# Designing a small binder for a nuclear transport factor 2 family protein

How can a small protein cover a surface where oily and charged side chains lie close together? Nonpolar groups favor burial, while charged groups give up their water at a cost unless they find a partner. A largely helical site on this target, a nuclear transport factor 2 family protein from Mycobacteriales, poses that problem. All structures and binding outcomes here are computed, not measured.

Target: MGTQGAASGRHPFQCAIEAKDFDALARSLREDVVFYAPIRFQPFQGPDQALGAMALAAPAFAFQPGFRYTRSFRGGQSLALFFEAQLQGKSLEGVDLLVVDDQDKVAELRVMMRPFTALCDLVSVTGAMLESARSSPSEPREASKVALFRASQGEMFTSLSNRRSQLLEVVD

Starting binder: MTDEEILEKVNAKFDELSDEADEAIEDGDQEELNKLYDKAEEVVIFGGDYFVNDFIMMSQVFKRGSEVLDKIEKAQQ

The two are predicted to dock like this:
Amino acid sequence: MGTQGAASGRHPFQCAIEAKDFDALARSLREDVVFYAPIRFQPFQGPDQALGAMALAAPAFAFQPGFRYTRSFRGGQSLALFFEAQLQGKSLEGVDLLVVDDQDKVAELRVMMRPFTALCDLVSVTGAMLESARSSPSEPREASKVALFRASQGEMFTSLSNRRSQLLEVVD
Amino acid sequence: MTDEEILEKVNAKFDELSDEADEAIEDGDQEELNKLYDKAEEVVIFGGDYFVNDFIMMSQVFKRGSEVLDKIEKAQQ
């Protein structure tokens, strides 16, 4: 049973993902978009950081065969786009939570995913993409993705003492 | 202790858990598989949190962890 929820049309962000069109995806975002990725608490701020993270994540699963949006719900300027996908042959599901502005641009994107091992695979695959691009950039677009992603990493916070102790407890 | 040395400890723990999982799989020991799954998950969670600002090292933790967790999950009933 196909239920569209309260939403009456496909937002340009959804259309861009369905068309596997990264340029259209970038155009759907507001200049100061905030992207909350599923793998860390701190957001990517602005188009450089957000697009850099998306440039690695989209090829990992959203632009692969088998990705599809399933249900959508809209309340005011908030939009929830549920999806199913495959990553390295493993099934996953999640939701893109969008807040859009008066010009229908995405001001905030929040992504939630399950299961846990799919999140692990997402990190693994995007890390391998980054490592490969740094070692042997093959196209200008690939080099641009690496530069954007590296710029986004410099704003993360670090807490060393407590985190180290917790980790050593489980590996020693 | 350097981050590289800490990553080496993480990888060694995943190797240990993987070997223990192989034994539990051979023995059909579902209770041990459940315990090993929980242990591997903890290593992934705390290792991922520790390396959150070093995406390459974090990705290596998640790669090894996913391999161990998938093997155990495939054998769980």

Each step edits the binder and compares it with the parent sequence, the best design up to that point.

## Step 1

Q: If we make Lys9Glu/Asp70Gly, do we lose predicted affinity?

A: Yes, it falls. In the parent, Lys9 in helix 1 and Asp70 in helix 3 form salt bridges with the target's Asp172 and Lys90. Reversing one charge and deleting the other plausibly costs both bridges, although the variant cannot be placed reliably. The parent stays.

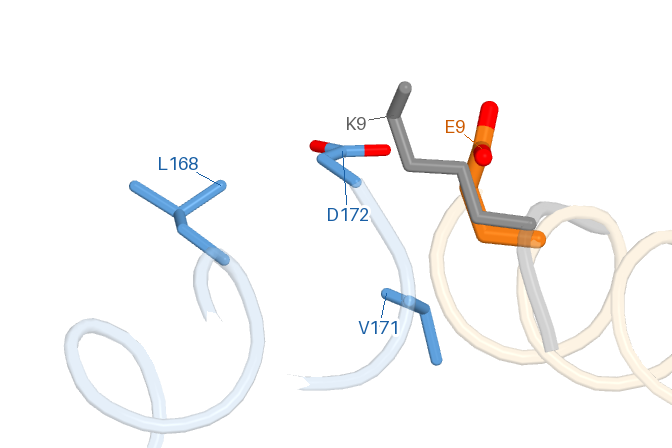
Lys9Glu near target Leu168, Val171 and Asp172, with the old side chain gray, the new one orange and target residues blue. Each close-up shows one of several predicted models, with close polar atoms joined by dashes; the text follows the consensus of the predictions, so the two can differ.

## Step 2

Q: Is the Met58Phe variant predicted to bind more strongly?

A: No, it appears to bind more weakly and is dropped. Met58 in helix 3 only grazes target Val123. With no dependable model of the new complex, the contacts do not explain the loss.

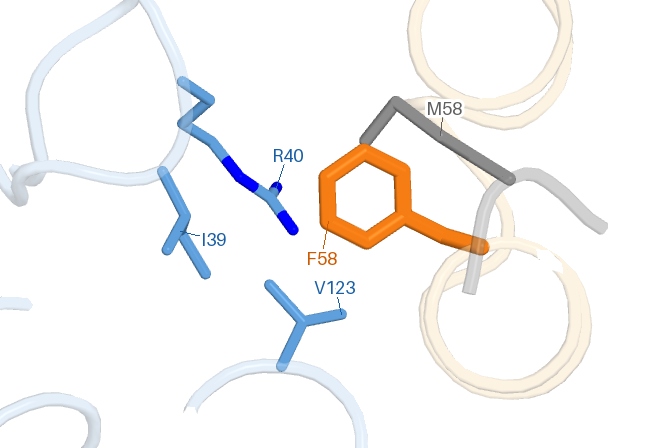
Met58Phe with target Ile39, Arg40 and Val123.

## Step 3

Q: Judge Val43Lys/Tyr50Lys: does modelled binding drop?

A: Yes, it drops. In helix 2, Val43 rests on target Val171, and Tyr50 lies against Arg163, Arg164 and Leu167. The variant's placement is uncertain, but positive charges probably suit neither a valine neighbor nor arginines. Neither edit is kept.

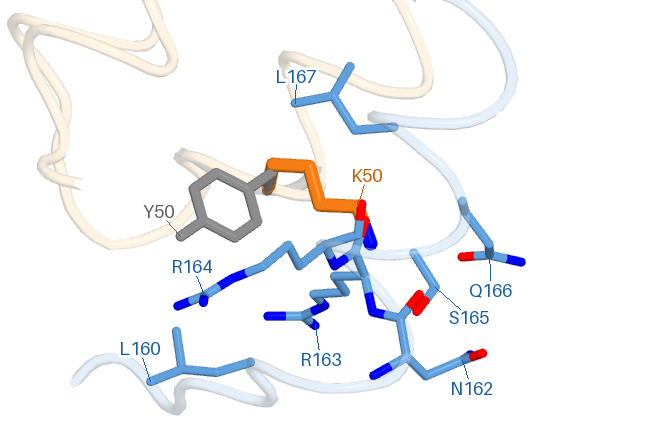
Tyr50Lys, laid onto the earlier design's pose, with target Arg163, Arg164 and Leu167.

## Step 4

Q: Is Lys63Gln predicted to be a poorer binder than the parent sequence?

A: Yes, a poorer binder, with no well-defined pose. Lys63 in helix 3 merely brushes target Ser124, which offers no explanation. Losing positive charge may matter, and the lysine stays.

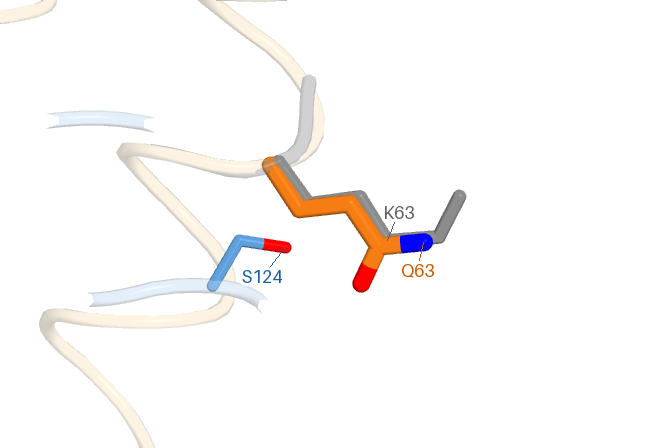
Lys63Gln beside target Ser124.

## Step 5

Q: Might Glu42Met/Phe55Glu be expected to bind more poorly?

A: Yes, poorer binding is expected, so the parent stands. Glu42 in helix 2 touches target Val170. Phe55 in helix 3 nestles among target Ile39, Val123, Thr126, Gly127, Leu130 and Phe149. No reliable complex emerges, and putting a carboxylate in that mostly nonpolar pocket is the likelier cause.

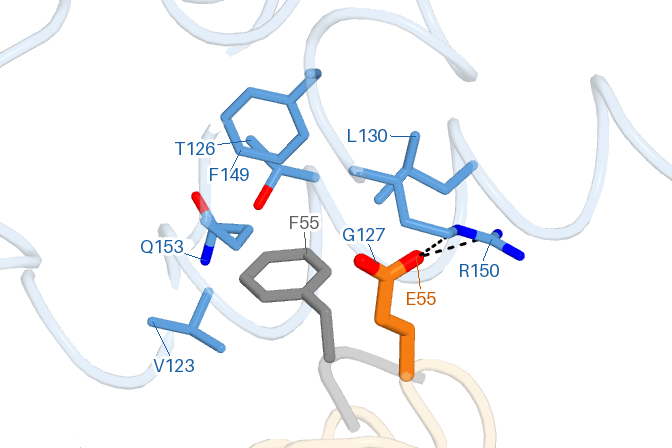
Phe55Glu among target Val123, Thr126, Leu130 and Phe149.

## Step 6

Q: Any predicted binding benefit from Ser59Pro/Leu69Met?

A: None. The pair is a liability and is discarded. Ser59 meets target Val123, while Leu69 covers Phe116 and Thr117. Both binder residues belong to helix 3, which a proline, lacking a backbone NH, could distort. The variant docks too uncertainly to confirm this.

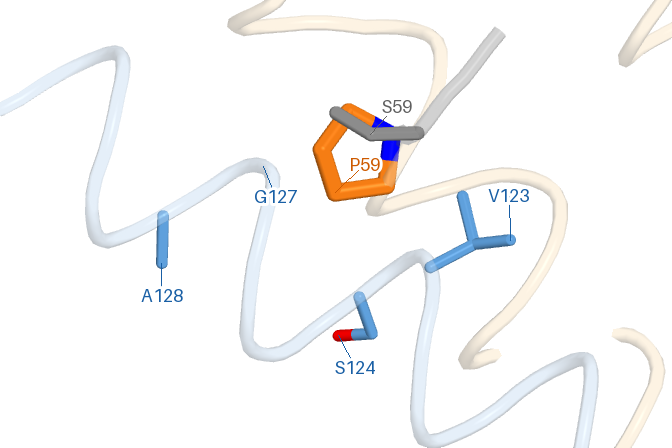
Ser59Pro near target Val123, Ser124 and Gly127.

## Step 7

Q: If we make Asn53Val/Phe55Glu, do we lose computed affinity?

A: Yes, it falls, and again no pose can be trusted. Asn53, in the loop before helix 3, skims target Met156 and Phe157. A second loss with Glu55 strengthens the suspicion that its pocket disfavors charge, without clearing Val53. The parent stays.

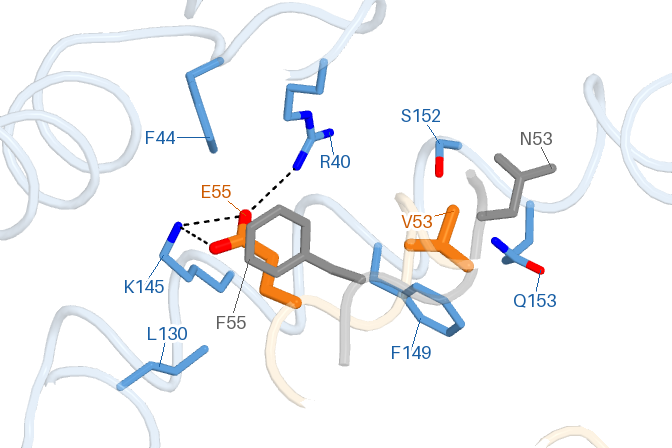
Phe55Glu and Asn53Val with target Leu130, Phe149 and Gln153.

## Step 8

Q: Is Phe46Ile/Phe62Trp predicted to bind more strongly?

A: No, it appears weaker and is set aside. Phe46 in helix 2 spans target Gln166, Leu167 and Val170, and Phe62 in helix 3 faces Cys120 and Val123. Tryptophan may be too bulky there, but an unresolved pose leaves either edit suspect.

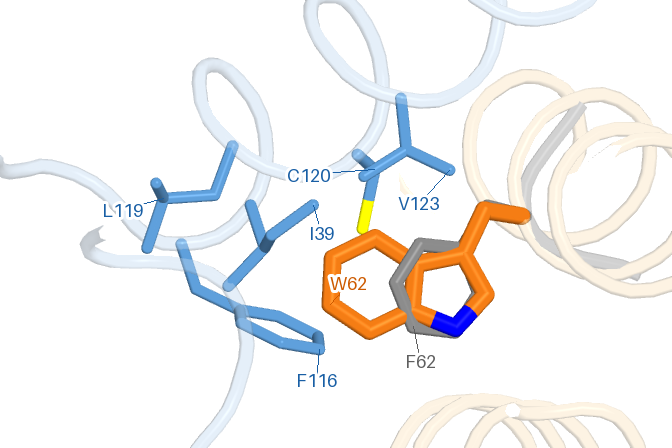
Phe62Trp near target Phe116, Cys120 and Val123.

## Step 9

Q: Judge Gly47Ile/Tyr50Trp: does predicted binding drop?

A: Yes, it drops. Gly47 in helix 2 makes glancing contact with target Leu167, which Tyr50 also covers. Enlarging both could crowd this patch, though the variant gives no firm geometry to check. Both original residues remain.

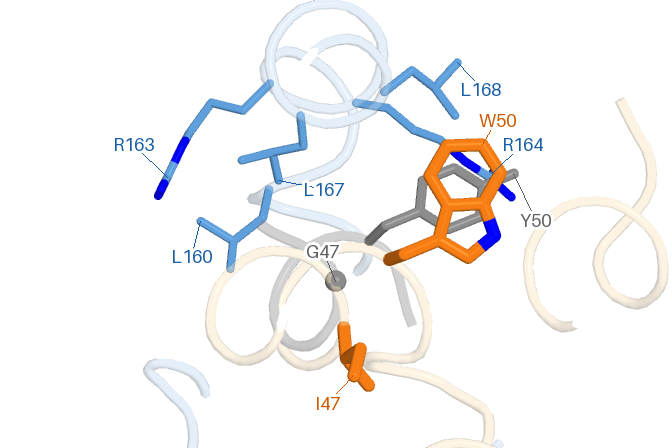
Tyr50Trp and Gly47Ile with target Arg163, Arg164 and Leu167.

## Step 10

Q: Is Glu42Val/Asn53Phe modelled as a poorer binder than the parent sequence?

A: Yes, a poorer one, so it is dropped. Nonpolar residues might seem suited to the target's Val170, Met156 and Phe157, which these positions face. Yet no convincing complex forms, and the old contacts do not say why.

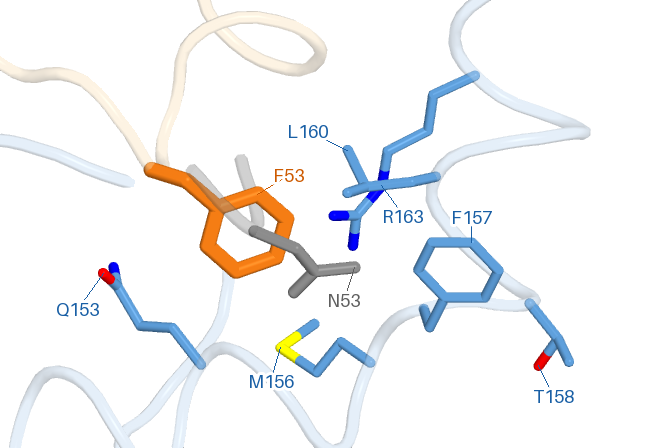
Asn53Phe near target Gln153, Met156 and Phe157.

## Step 11

Q: Might Glu41Gln be expected to bind more poorly?

A: No; binding should be similar. Either side chain leans from helix 2 onto target Phe116, suggesting that this contact does not need the charge. The parent is retained.

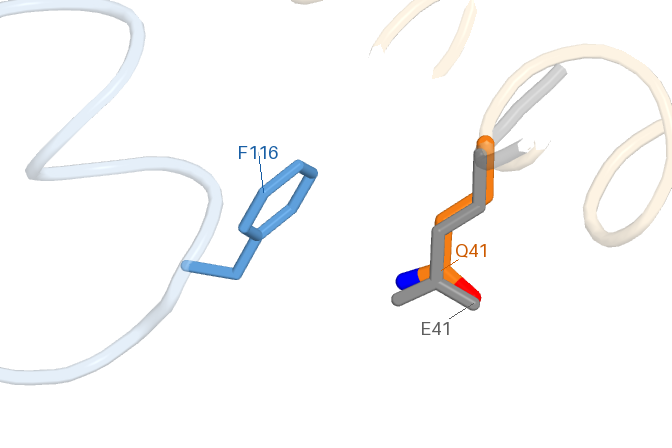
Glu41Gln against target Phe116.

## Step 12

Q: Any predicted binding benefit from Phe55Tyr/Met58Phe?

A: Yes, a predicted benefit, and this becomes the parent sequence. Tyr55 keeps most of the pocket contacts, reaches target Gln153 and hydrogen-bonds to Thr126. It gives up Val123, which Phe58 now presses against. Since Met58Phe alone fared worse, the tyrosine may drive the gain, or the two rings may work together.

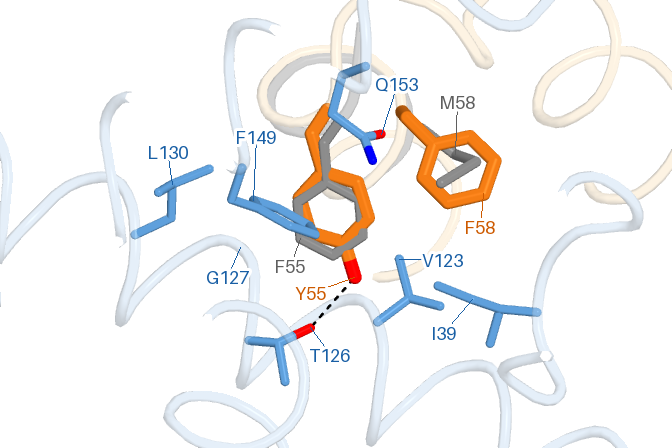
Phe55Tyr and Met58Phe with target Val123, Thr126, Leu130 and Gln153.

## Step 13

Q: If we make Asn53Leu/Phe62Tyr, do we lose predicted affinity?

A: Yes, it falls, and the parent stands. Asn53 lightly touches target Gly154, Met156 and Phe157, while Phe62 still meets Cys120 and Val123. An added hydroxyl could fit poorly against the latter pair, but the variant's position is too doubtful to assign blame.

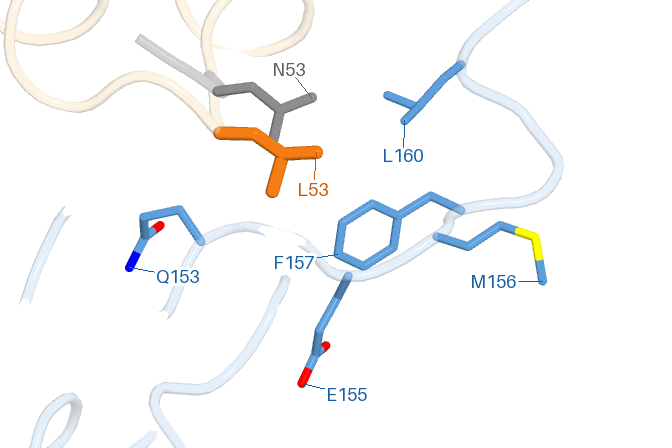
Asn53Leu near target Glu155, Met156 and Phe157.

## Step 14

Q: Is Phe62Ala/Asp70Thr predicted to bind more strongly?

A: Yes, it appears stronger, and both edits carry forward. Ala62 still reaches target Cys120 and Val123, so those contacts need no ring. Thr70 replaces the salt bridge to target Lys90 with a hydrogen bond and packing, and removes a negative charge near target Asp121. Binder Ser66 regains a hydrogen bond to Lys90, while Tyr55 loses touch with target Phe149. Less crowding, less repulsion or both may explain the gain.

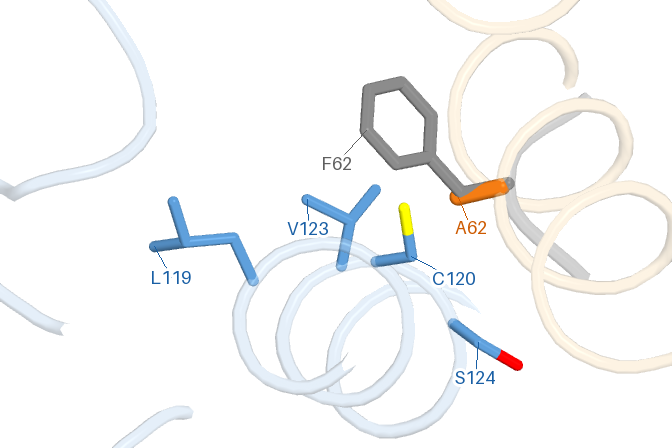
Phe62Ala facing target Leu119, Cys120 and Val123.

## Step 15

Q: Judge Gln60Lys: does modelled binding drop?

A: No, it climbs sharply, giving a new parent sequence. Gln60 in helix 3 has no consistent target contact. Lys60 just reaches target Glu131, and binder Tyr55 recovers its contact with Phe149. Attraction between opposite charges is a plausible cause, although so light a touch hardly explains so large a gain.

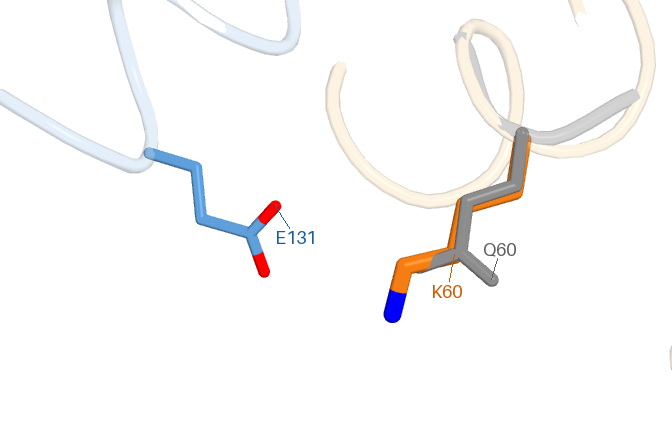
Gln60Lys beside target Glu131.

## Step 16

Q: Is Glu41Gln/Phe46Lys predicted to be a poorer binder than the parent sequence?

A: No, it is a better binder, and both edits are kept. Gln41 stays on target Phe116. Lys46 meets Gln166, Leu167 and Val170 as phenylalanine did, presumably through its hydrocarbon stem. Glu41Gln alone made little difference earlier, which points to Lys46, though in a different background. The unchanged contacts leave the cause open.

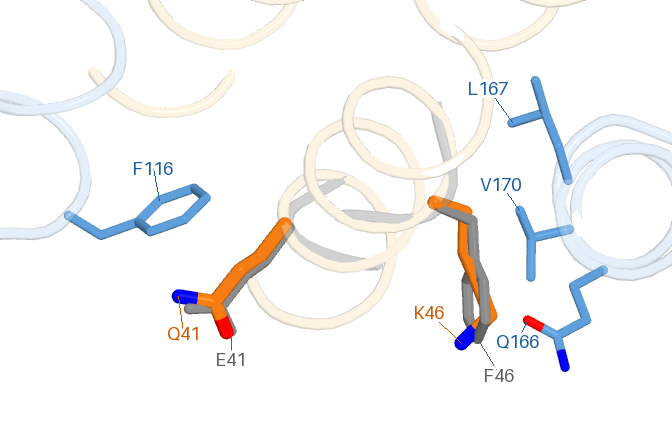
Phe46Lys and Glu41Gln with target Phe116, Gln166, Leu167 and Val170.

## Step 17

Q: Might Lys46Tyr/Asn53Leu be expected to bind more poorly?

A: Yes, poorer binding is expected, and the parent stays. Tyr46 keeps the lysine's partners, and Leu53 settles against target Gly154, Met156 and Phe157, where asparagine only grazes the loop. Closer packing thus guarantees nothing. Losing the lysine's charge or a loop shape favored by asparagine could be responsible.

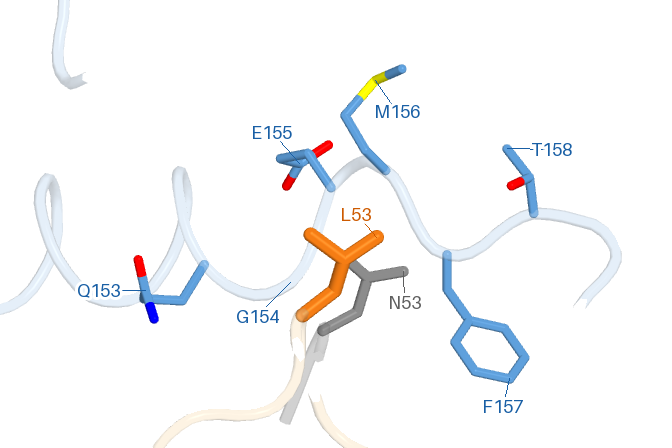
Asn53Leu with target Gly154, Met156 and Phe157.

## Step 18

Q: Any predicted binding benefit from Gln41Arg/Leu69Ile?

A: No benefit, no harm. Arg41 still lies on target Phe116, and Ile69 on Phe116 and Thr117, although binder Glu73 loses contact with Thr117. This patch seems to tolerate both changes. The parent is retained.

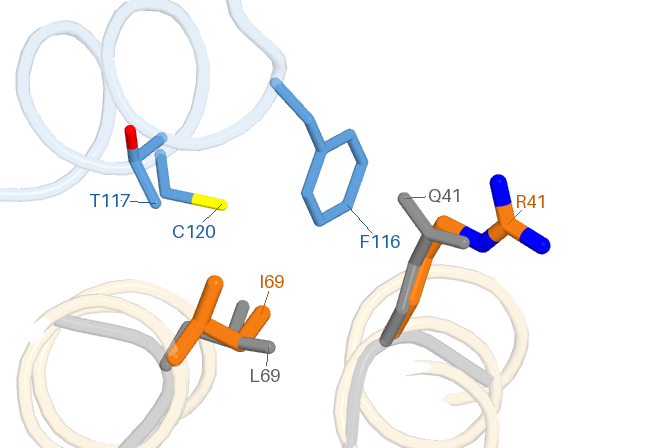
Leu69Ile and Gln41Arg with target Phe116, Thr117 and Cys120.

## What this target wants

The best design comes from step 16 and carries Glu41Gln/Phe46Lys/Phe55Tyr/Met58Phe/Gln60Lys/Phe62Ala/Asp70Thr. It is predicted to bind far better than the start, with a confidently modelled interface in which Lys60 forms a salt bridge to target Glu131.

Final binder: MTDEEILEKVNAKFDELSDEADEAIEDGDQEELNKLYDKAQEVVIKGGDYFVNDYIMFSKVAKRGSEVLTKIEKAQQ

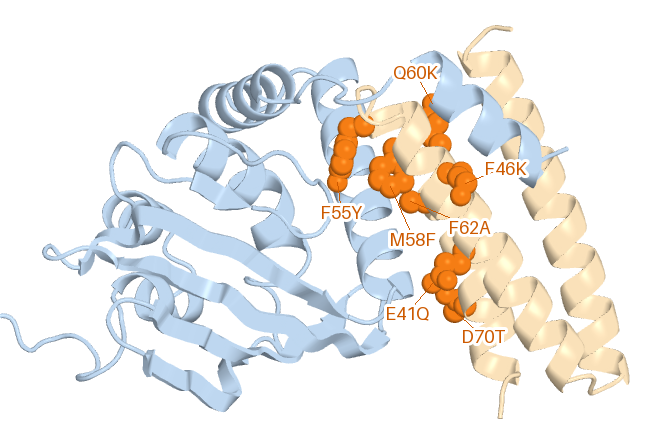
The whole final complex, with the target pale blue, the binder pale orange and side chains that differ from the start as orange spheres.

Along binder helix 3, the predictions favor Tyr55 in the pocket around target Thr126 and Leu130, accompanied by Phe58 against Val123. A positive charge at binder position 60, facing target Glu131, is the best-supported single edit. A small residue at 62 and a neutral polar one at 70, near target Lys90 and Asp121, are favored as a pair. Leucine or isoleucine at 69 covers target Phe116.

In helix 2, the favored design keeps Val43 against target Val171 and Tyr50 against Arg163, Arg164 and Leu167, with lysine rather than a ring at 46. Position 41 accepts long side chains of any charge. From helix 1, Ile6, Val10 and Lys13 rest on the same target helix.

The predictions disfavor replacing binder Lys63 with glutamine, and introducing Phe58 without Tyr55. They also caution against glutamate at 9 or 55, lysine at 43 or 50, proline at 59, larger rings at 50 or 62, and nonpolar replacements for Asn53, although each of these is seen only alongside another edit.